Side-chain edits at the interface of a nanobody and a CheY-like receiver domain

The target was a CheY-like receiver domain-containing protein from Owenweeksia hongkongensis: MTHNPPIKVLYVDDEPINTTLFKINFKKHFEVILSMSGEEALAKLEANEDIDVVVSDFKMPGLNGVEFIREANEKYGQRPSVILTGFDTNKDIEEAMQDGNVNALLHKPMDKEELIETVNKCYKNFHPSL

The starting nanobody, numbered sequentially like the target, was: QVQLQESGGGLVQPGGSLRLSCAASGDNFKRYSTGWYRQAPGHQRELVAVKTGGGRAFYTESVKGRFTISRDNARKMVYLQMNSLKPEDTAVYYCNARLFIGGVNTIVYDQYWGQGTQVTVSS

Predicted starting complex, target first:
Amino acid sequence: MTHNPPIKVLYVDDEPINTTLFKINFKKHFEVILSMSGEEALAKLEANEDIDVVVSDFKMPGLNGVEFIREANEKYGQRPSVILTGFDTNKDIEEAMQDGNVNALLHKPMDKEELIETVNKCYKNFHPSL
Amino acid sequence: QVQLQESGGGLVQPGGSLRLSCAASGDNFKRYSTGWYRQAPGHQRELVAVKTGGGRAFYTESVKGRFTISRDNARKMVYLQMNSLKPEDTAVYYCNARLFIGGVNTIVYDQYWGQGTQVTVSS
Repeated sequence: MTHNPPIKVLYVDDEPINTTLFKINFKKHFEVILSMSGEEALAKLEANEDIDVVVSDFKMPGLNGVEFIREANEKYGQRPSVILTGFDTNKDIEEAMQDGNVNALLHKPMDKEELIETVNKCYKNFHPSL
Repeated sequence: QVQLQESGGGLVQPGGSLRLSCAASGDNFKRYSTGWYRQAPGHQRELVAVKTGGGRAFYTESVKGRFTISRDNARKMVYLQMNSLKPEDTAVYYCNARLFIGGVNTIVYDQYWGQGTQVTVSS
């Protein structure tokens, strides 16, 4: 499905190089907003009601990715949310997937085509068909 | 559990306006996407407008520019302002609330419907 305007993605990762690389890799596919912490990302969601999808690293100082997403959904309403993680599964991630706060889990290292597909499918499945 | 109750339907002349209201009860209302669907006699229920908890609104093509969805999370209210009404807008209008629980390969919703309110546009 072609989107106009493009899907707006908030990417959250506490490593500045990772946020820069995300934008370089995905700016032709999505409108990208970057954040370096869960707290900054919450402020971005408050200021930008039209953010469509959240992609967050799991391990971050302060609010981790699951804690950030739960707070974001509670305060600013649900939108599709994707967690990026290493190999370790986590009870907090599993519970967040069961209750709909987290809608997809991707493993690092991130595959560009897999991320694009995941964002597009979660966005499509979240919104009713017309 | 979310319970929904619509109000504000009625009879109106073409070109007129109506404002539909939907009162919600239950926990976690803010997380839900909320919207309006309609069903005319002999037709399937169709989406009219949806507003996510985050605030993005989406409209079916035939109502763009004429209808506006809004919500008040503190009061747990959803509204549909309908302007420039046409006979083809005649239908029962249903409030909907839904939470997406699915993911990439799974489409699962927790969703609730009101009982509907009749809108009739006639000379």

All structures and binding effects described here were computed, and none was measured.

The first candidate changed nanobody Asn105 to Asp and Ile107 to Pro, and predicted affinity increased. Both positions lie in CDR3. Asn105 had only grazed target Lys121, whereas the negatively charged Asp formed a salt bridge with it. Pro107 still packed against target Asn125 and may have stiffened the loop, while nanobody Phe100 and Ile101 gained backbone hydrogen bonds to target Asn103. Neither edit could be credited alone, and both were kept in what became the template, the design from which further candidates were made.

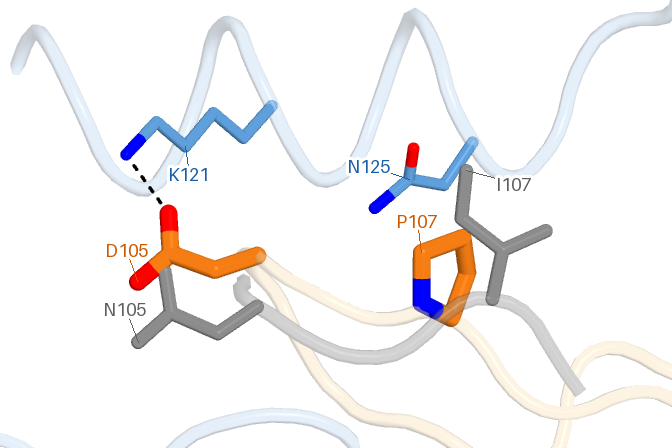
Asn105 to Asp and Ile107 to Pro beside target Lys121 and Asn125, with old side chains gray, new ones orange and target residues blue. These views use one predicted model apiece and draw its polar contacts as dashes; the discussion ignores those that don't recur across predictions.

Lys30 to Arg in CDR1 was paired with Phe58 to His in CDR2, and computed binding went down sharply. Arg30 kept the hydrogen bond to the backbone of target Lys75 but lost contact with Tyr76. His58 still lay against target His127 and also reached Leu130. Farther away, CDR3 lost backbone hydrogen bonds to target Asn103 and Asn125, which may have mattered more. The template was unchanged.

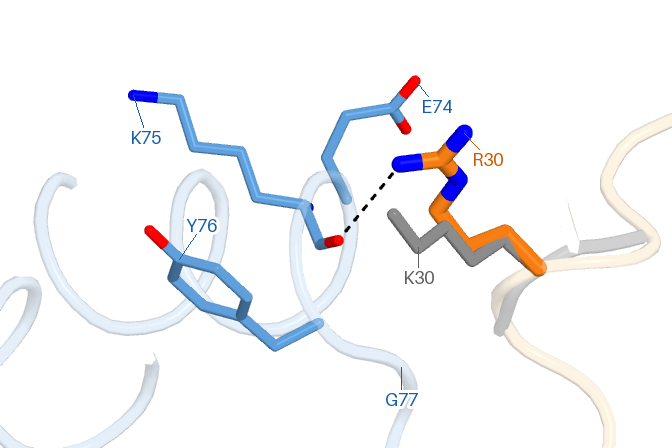
Lys30 to Arg beside target Glu74, Lys75, Tyr76 and Gly77.

With Ser33 to Arg in CDR1 and Gly55 to Ala in CDR2, the nanobody was much less likely to bind, by the model. Both positions had been marginal contacts. Arg33 now packed against target Phe126 and hydrogen-bonded to its backbone, and Ala55 made a backbone bond with target Glu49. However, nanobody Arg98 lost its own bond to Phe126, and CDR3 again lost bonds to target Asn103 and Asn125, suggesting that new contacts had displaced more useful ones.

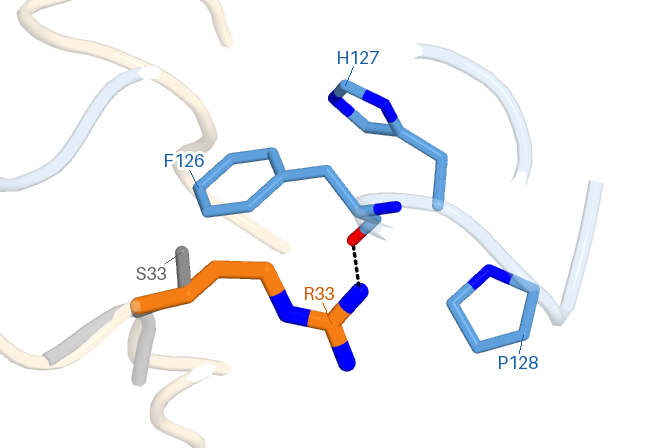
Ser33 to Arg beside target Phe126, His127 and Pro128.

The next candidate combined Arg31 to Thr, Gly55 to Glu and Ile101 to Tyr, and its predicted affinity was far lower. No reliable complex emerged, so any explanation rested on the template. There, Arg31 in CDR1 reached target Asn73 and the Asp99 backbone, a span probably too long for Thr. Glu55 would have brought a negative charge near target Glu49, and Tyr101 a bulky ring against target Gly100.

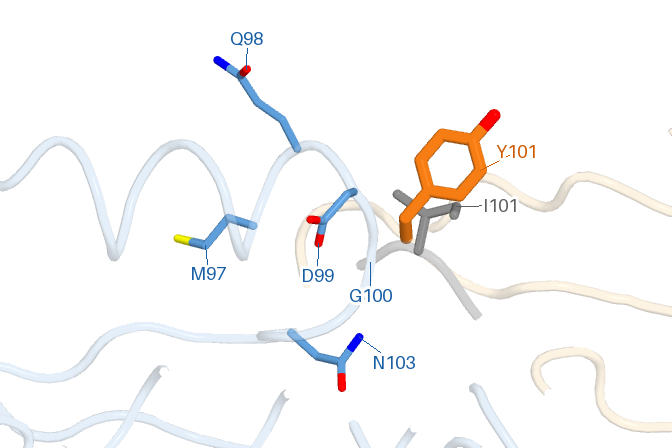
Ile101 to Tyr beside target Met97, Gln98, Asp99, Gly100 and Asn103.

After Asn28 to His, Leu99 to Val and Pro107 to Gln, predicted affinity decreased greatly. His28 gave a previously unengaged CDR1 position a hydrogen bond to target Glu74, and Gln107 added target Pro128 to its contact with Asn125. The shorter Val99, though, hardly reached target Gln78, against which Leu had packed. Nanobody Phe100 and Ile101 also lost their bonds to target Asn103, so a shift in CDR3 may have outweighed the gains.

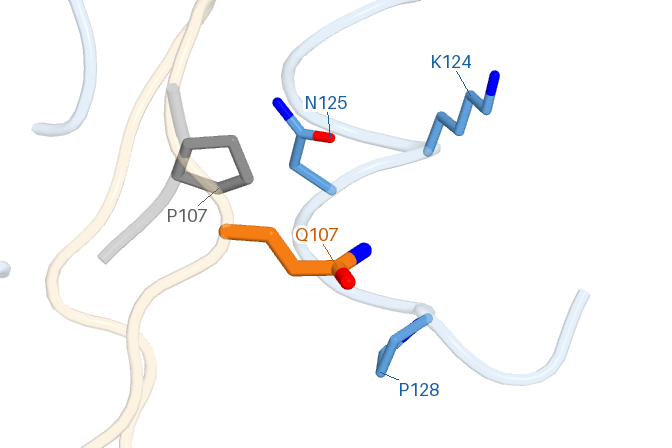
Pro107 to Gln beside target Lys124, Asn125 and Pro128.

Asn28 to Gly, Lys30 to Arg and Gly103 to Pro were made together, and computed binding went up. Position 28 remained without a stable contact, and Arg30 met target Lys75 and Tyr76 as Lys had, so Arg was evidently tolerable there. Pro103, lacking an amide hydrogen, gave up the glycine's bond to target Asn125, while nanobody Arg31 regained a backbone bond with target Gln78. The contacts did not clearly explain the improvement, although proline may have steadied CDR3. All three edits were carried into the new template.

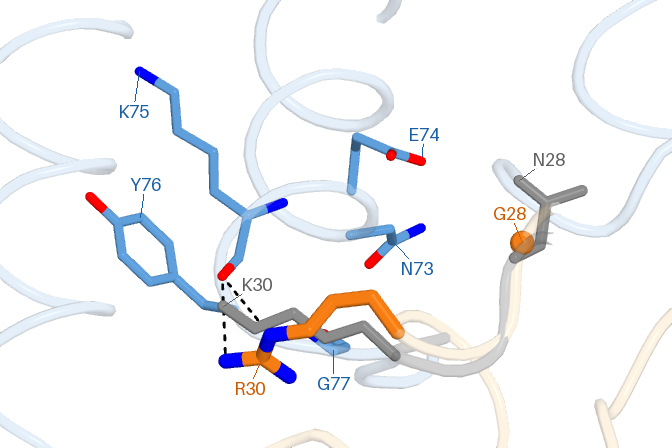
Asn28 to Gly and Lys30 to Arg, shown with target residues Asn73 to Gly77.

A candidate carrying Thr52 to Arg in CDR2 and Ile101 to Val had much lower predicted affinity. Thr52 had packed against target Phe126, whereas Arg lay beside target Arg79, where like charges probably repelled. The smaller Val101 only brushed target Gly100 and lacked the backbone bond to Asn103.

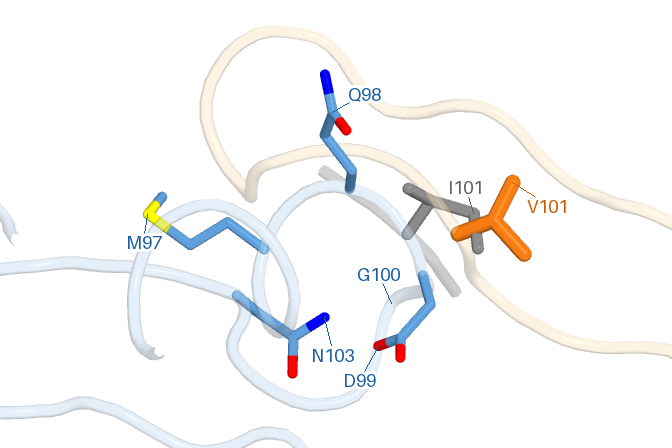
Ile101 to Val beside target Met97, Gln98, Asp99, Gly100 and Asn103.

Changing Arg30 to Asp and Gly53 to Asp made binding far less likely, by the model, which could not place the nanobody with confidence. Asp30 was probably too short to reproduce the contacts of Arg with target Lys75 and Tyr76. Gly53 in CDR2 had just skirted target Tyr76 and Gly77, where a charged side chain may have lacked room.

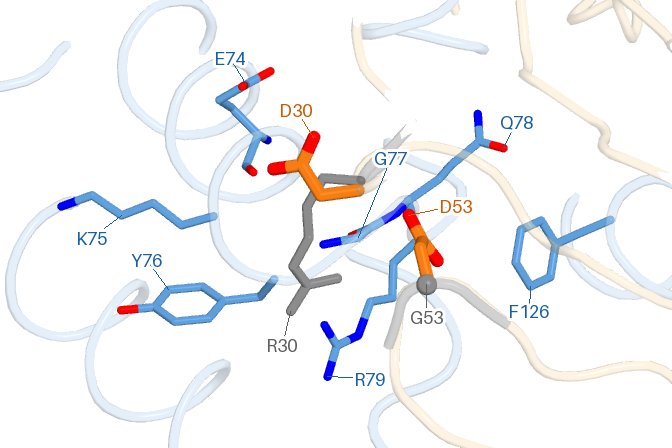
Arg30 to Asp and Gly53 to Asp, laid onto the template's pose near target residues Glu74 to Arg79 and Phe126.

When Phe100 to Leu was combined with Asp105 to Asn, computed binding went down steeply. The phenyl ring had packed among target Pro80, Asn103, Asn125 and Phe126. Leu retained only Asn103 and Phe126, and the backbone bonds to target Gln78 and Asn103 disappeared, suggesting that the broad ring helped seat the loop. Neutral Asn105 reduced the salt bridge with target Lys121 to a hydrogen bond.

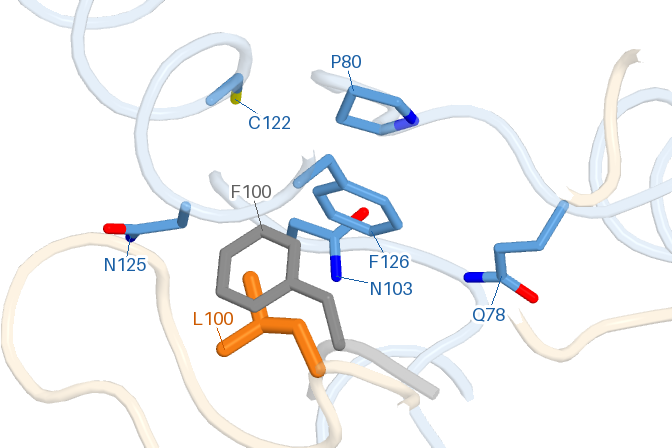
Phe100 to Leu among target Gln78, Pro80, Asn103, Cys122, Asn125 and Phe126.

Gly54 to Asn and Ile101 to Leu together gave a large decrease in predicted affinity. Gly54 in CDR2 had shared a backbone hydrogen bond with target Tyr76, which Asn exchanged for a bond to Glu49 and packing against Arg79. Leu101, like Val earlier, only grazed target Gly100 and lost the bond to Asn103. Since Leu and Ile are equal in size, shape seemed to matter here.

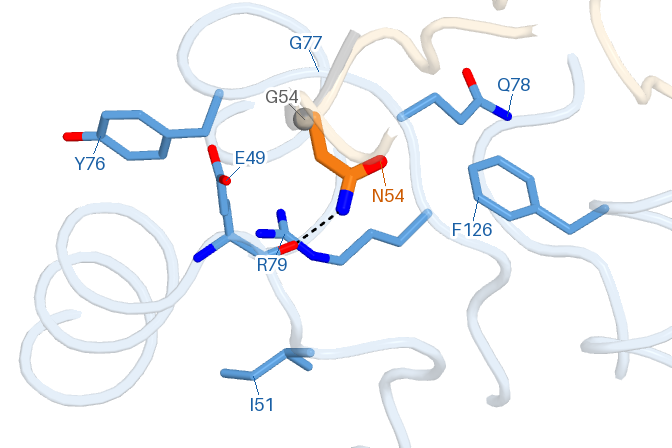
Gly54 to Asn beside target Glu49, Tyr76, Gly77 and Arg79.

For Phe58 to Ile with Tyr109 to Trp, predicted affinity was markedly lower. Ile58 stayed against target His127 and added Leu130. Trp109 in CDR3 still packed on target Asn125 but lost the hydrogen bond to its backbone, presumably for want of the tyrosine hydroxyl. Nanobody Gly54 also lost its bond to target Tyr76.

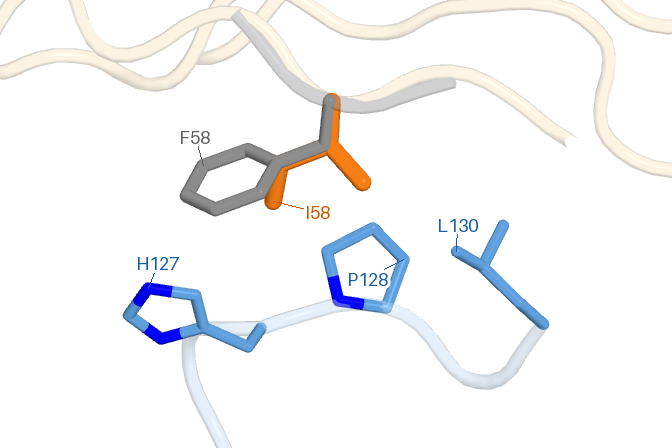
Phe58 to Ile beside target His127, Pro128 and Leu130.

The same positions were edited as Phe58 to Trp and Tyr109 to Phe, and computed binding went down by a wide margin. Trp58 hydrogen-bonded to target His127 and reached Leu130, but nanobody Leu47 and Val50 came away from target Pro128. Phe109, without the hydroxyl, lost the bond to target Asn125 and most of its packing there. Both replacements of Tyr109 thus pointed to that hydroxyl, although neither was tested alone.

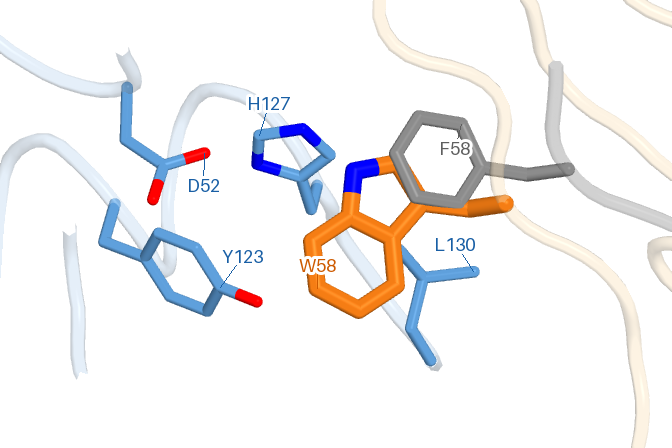
Phe58 to Trp near target Asp52, Tyr123, His127 and Leu130.

With Gly54 to Arg, Val104 to Tyr and Pro107 to Thr, the model judged binding much less likely. It produced no dependable arrangement of the chains. Arg54 would have put bulk where glycine bonded to target Tyr76, and positive charge near Arg79. In CDR3, Tyr104 may have crowded the spot where Val packed against target Lys121 and bonded to Asn125, while Thr107 removed the proline's restraint.

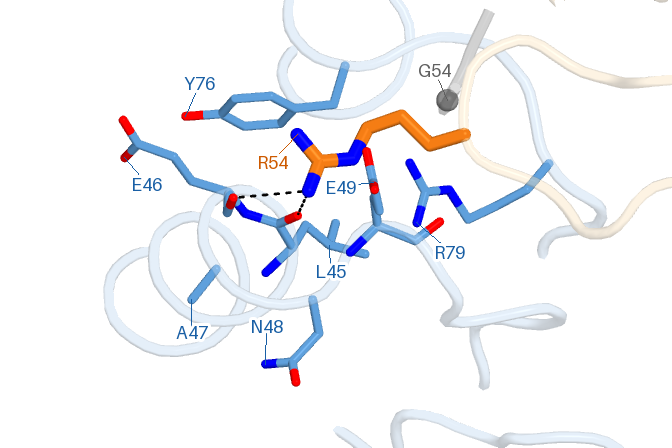
Gly54 to Arg near target Glu49, Tyr76 and Arg79.

Val50 to Ile and Gly53 to Ala each added a single carbon to CDR2, and predicted affinity decreased substantially. Ile50 packed against target Pro128 as Val had, and Ala53 pressed on target Gly77, which glycine had scarcely touched. Neighboring Gly54 lost its bond to target Tyr76, and Arg56 its packing with target Glu49. Even a methyl group may have pushed this turn out of place.

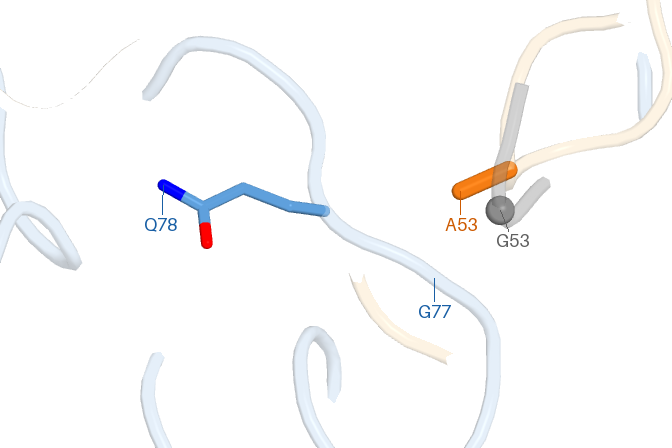
Gly53 to Ala beside target Gly77 and Gln78.

Another candidate joined Arg31 to Tyr with Ile101 to Leu, and computed binding went down heavily. Its position on the target was unresolved. A rigid, neutral Tyr probably could not mimic the reach of Arg to target Asn73 and the Asp99 backbone, and Leu101 had already made poor contact with target Gly100.

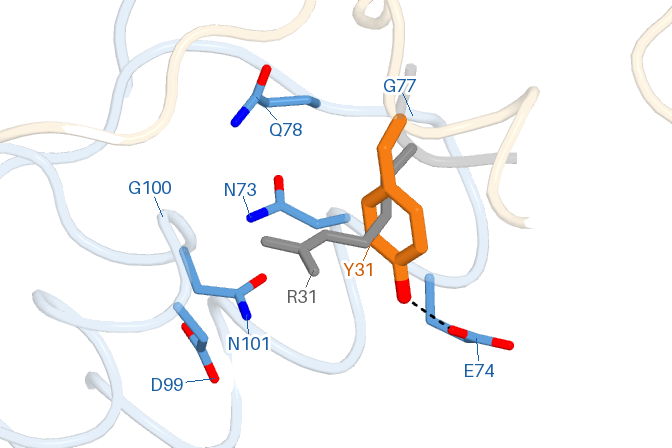
Arg31 to Tyr near target Asn73, Gln78 and Asp99.

Arg31 to Tyr was also combined with Arg56 to Trp and Pro107 to Arg, giving far lower predicted affinity. Again no credible complex formed in the model. Arg56 in CDR2 had lain against the acidic target residues Glu49 and Asp50 and made a salt bridge with Asp52, which uncharged Trp could not supply. The contacts of Arg31, and of Pro107 with target Asn125, were also put at risk.

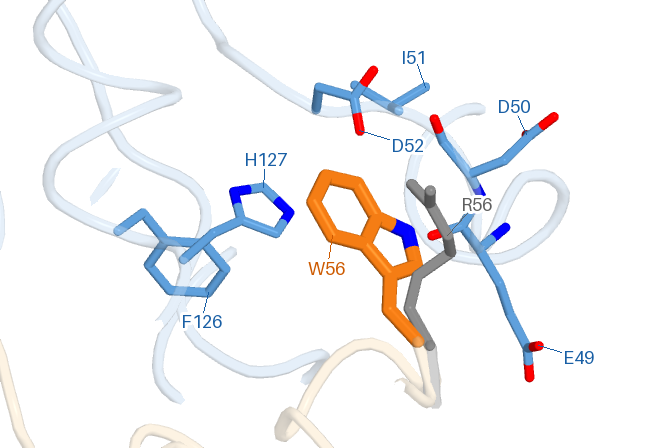
Arg56 to Trp, laid onto the template's pose near target Glu49, Asp50 and Asp52.

Arg31 to Lys, Thr52 to Tyr and Gly55 to Val left the nanobody considerably less likely to bind, by the model. Lys31 kept the backbone bond with target Gln78 but lost Asn73 and Asp99, suggesting that positive charge alone was insufficient. Tyr52 spread from target Phe126 onto His127 and Pro128, and Val55 packed against target Glu49. However, nanobody Arg56 no longer packed on Glu49, and Gly54 lost its bond to target Tyr76.

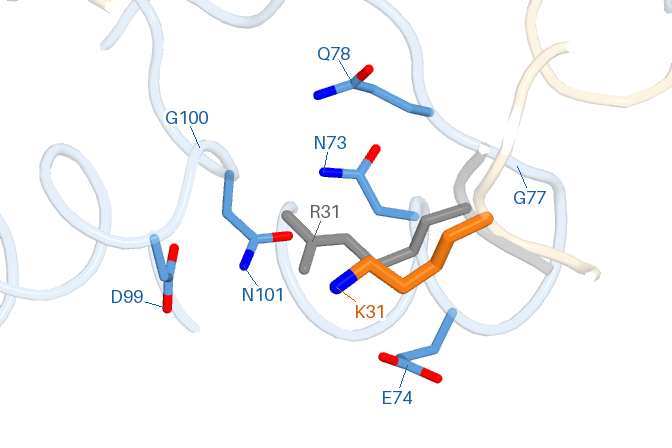
Arg31 to Lys near target Asn73, Gln78 and Asp99.

The best design overall was therefore the template carrying Asn28 to Gly, Lys30 to Arg, Gly103 to Pro, Asp in place of Asn105, and Ile107 to Pro. Its interface was modelled with confidence, and its predicted affinity was far higher than that of the starting nanobody.

Its sequence was: QVQLQESGGGLVQPGGSLRLSCAASGDGFRRYSTGWYRQAPGHQRELVAVKTGGGRAFYTESVKGRFTISRDNARKMVYLQMNSLKPEDTAVYYCNARLFIGPVDTPVYDQYWGQGTQVTVSS

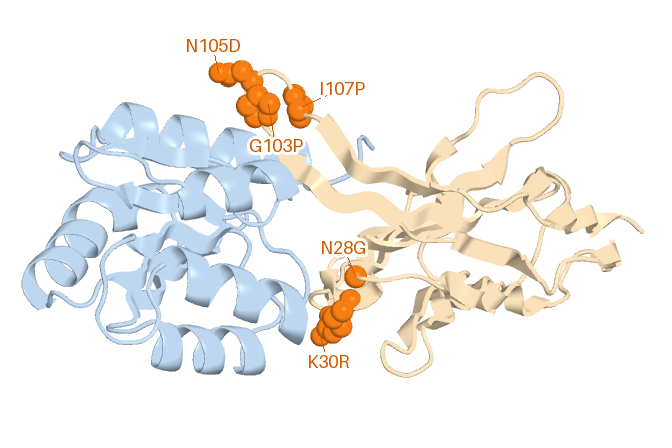
The whole final complex, with the target pale blue, the nanobody pale orange and side chains that differ from the start as orange spheres.

Although edits were never tested singly, the predictions favored a consistent chemistry. In CDR3, they favored aromatic Phe100 against target Pro80 and Phe126, Leu99 against Gln78, Ile101 against Gly100, acidic Asp105 opposite Lys121 and the Tyr109 hydroxyl at Asn125. Prolines at nanobody positions 103 and 107 suited this loop, whose backbone bonded to target Gln78, Asn103 and Asn125. CDR1 did best with a long basic residue at position 30, beside target Lys75 and Tyr76, and Arg at position 31. CDR2 did best with small Thr52 against target Phe126, Phe58 against His127, glycines at positions 53 to 55 and Arg56 at the acidic patch around target Asp52. The predictions argued against enlarging that glycine turn, placing like charges together, and gaining peripheral contacts at the expense of backbone hydrogen bonds.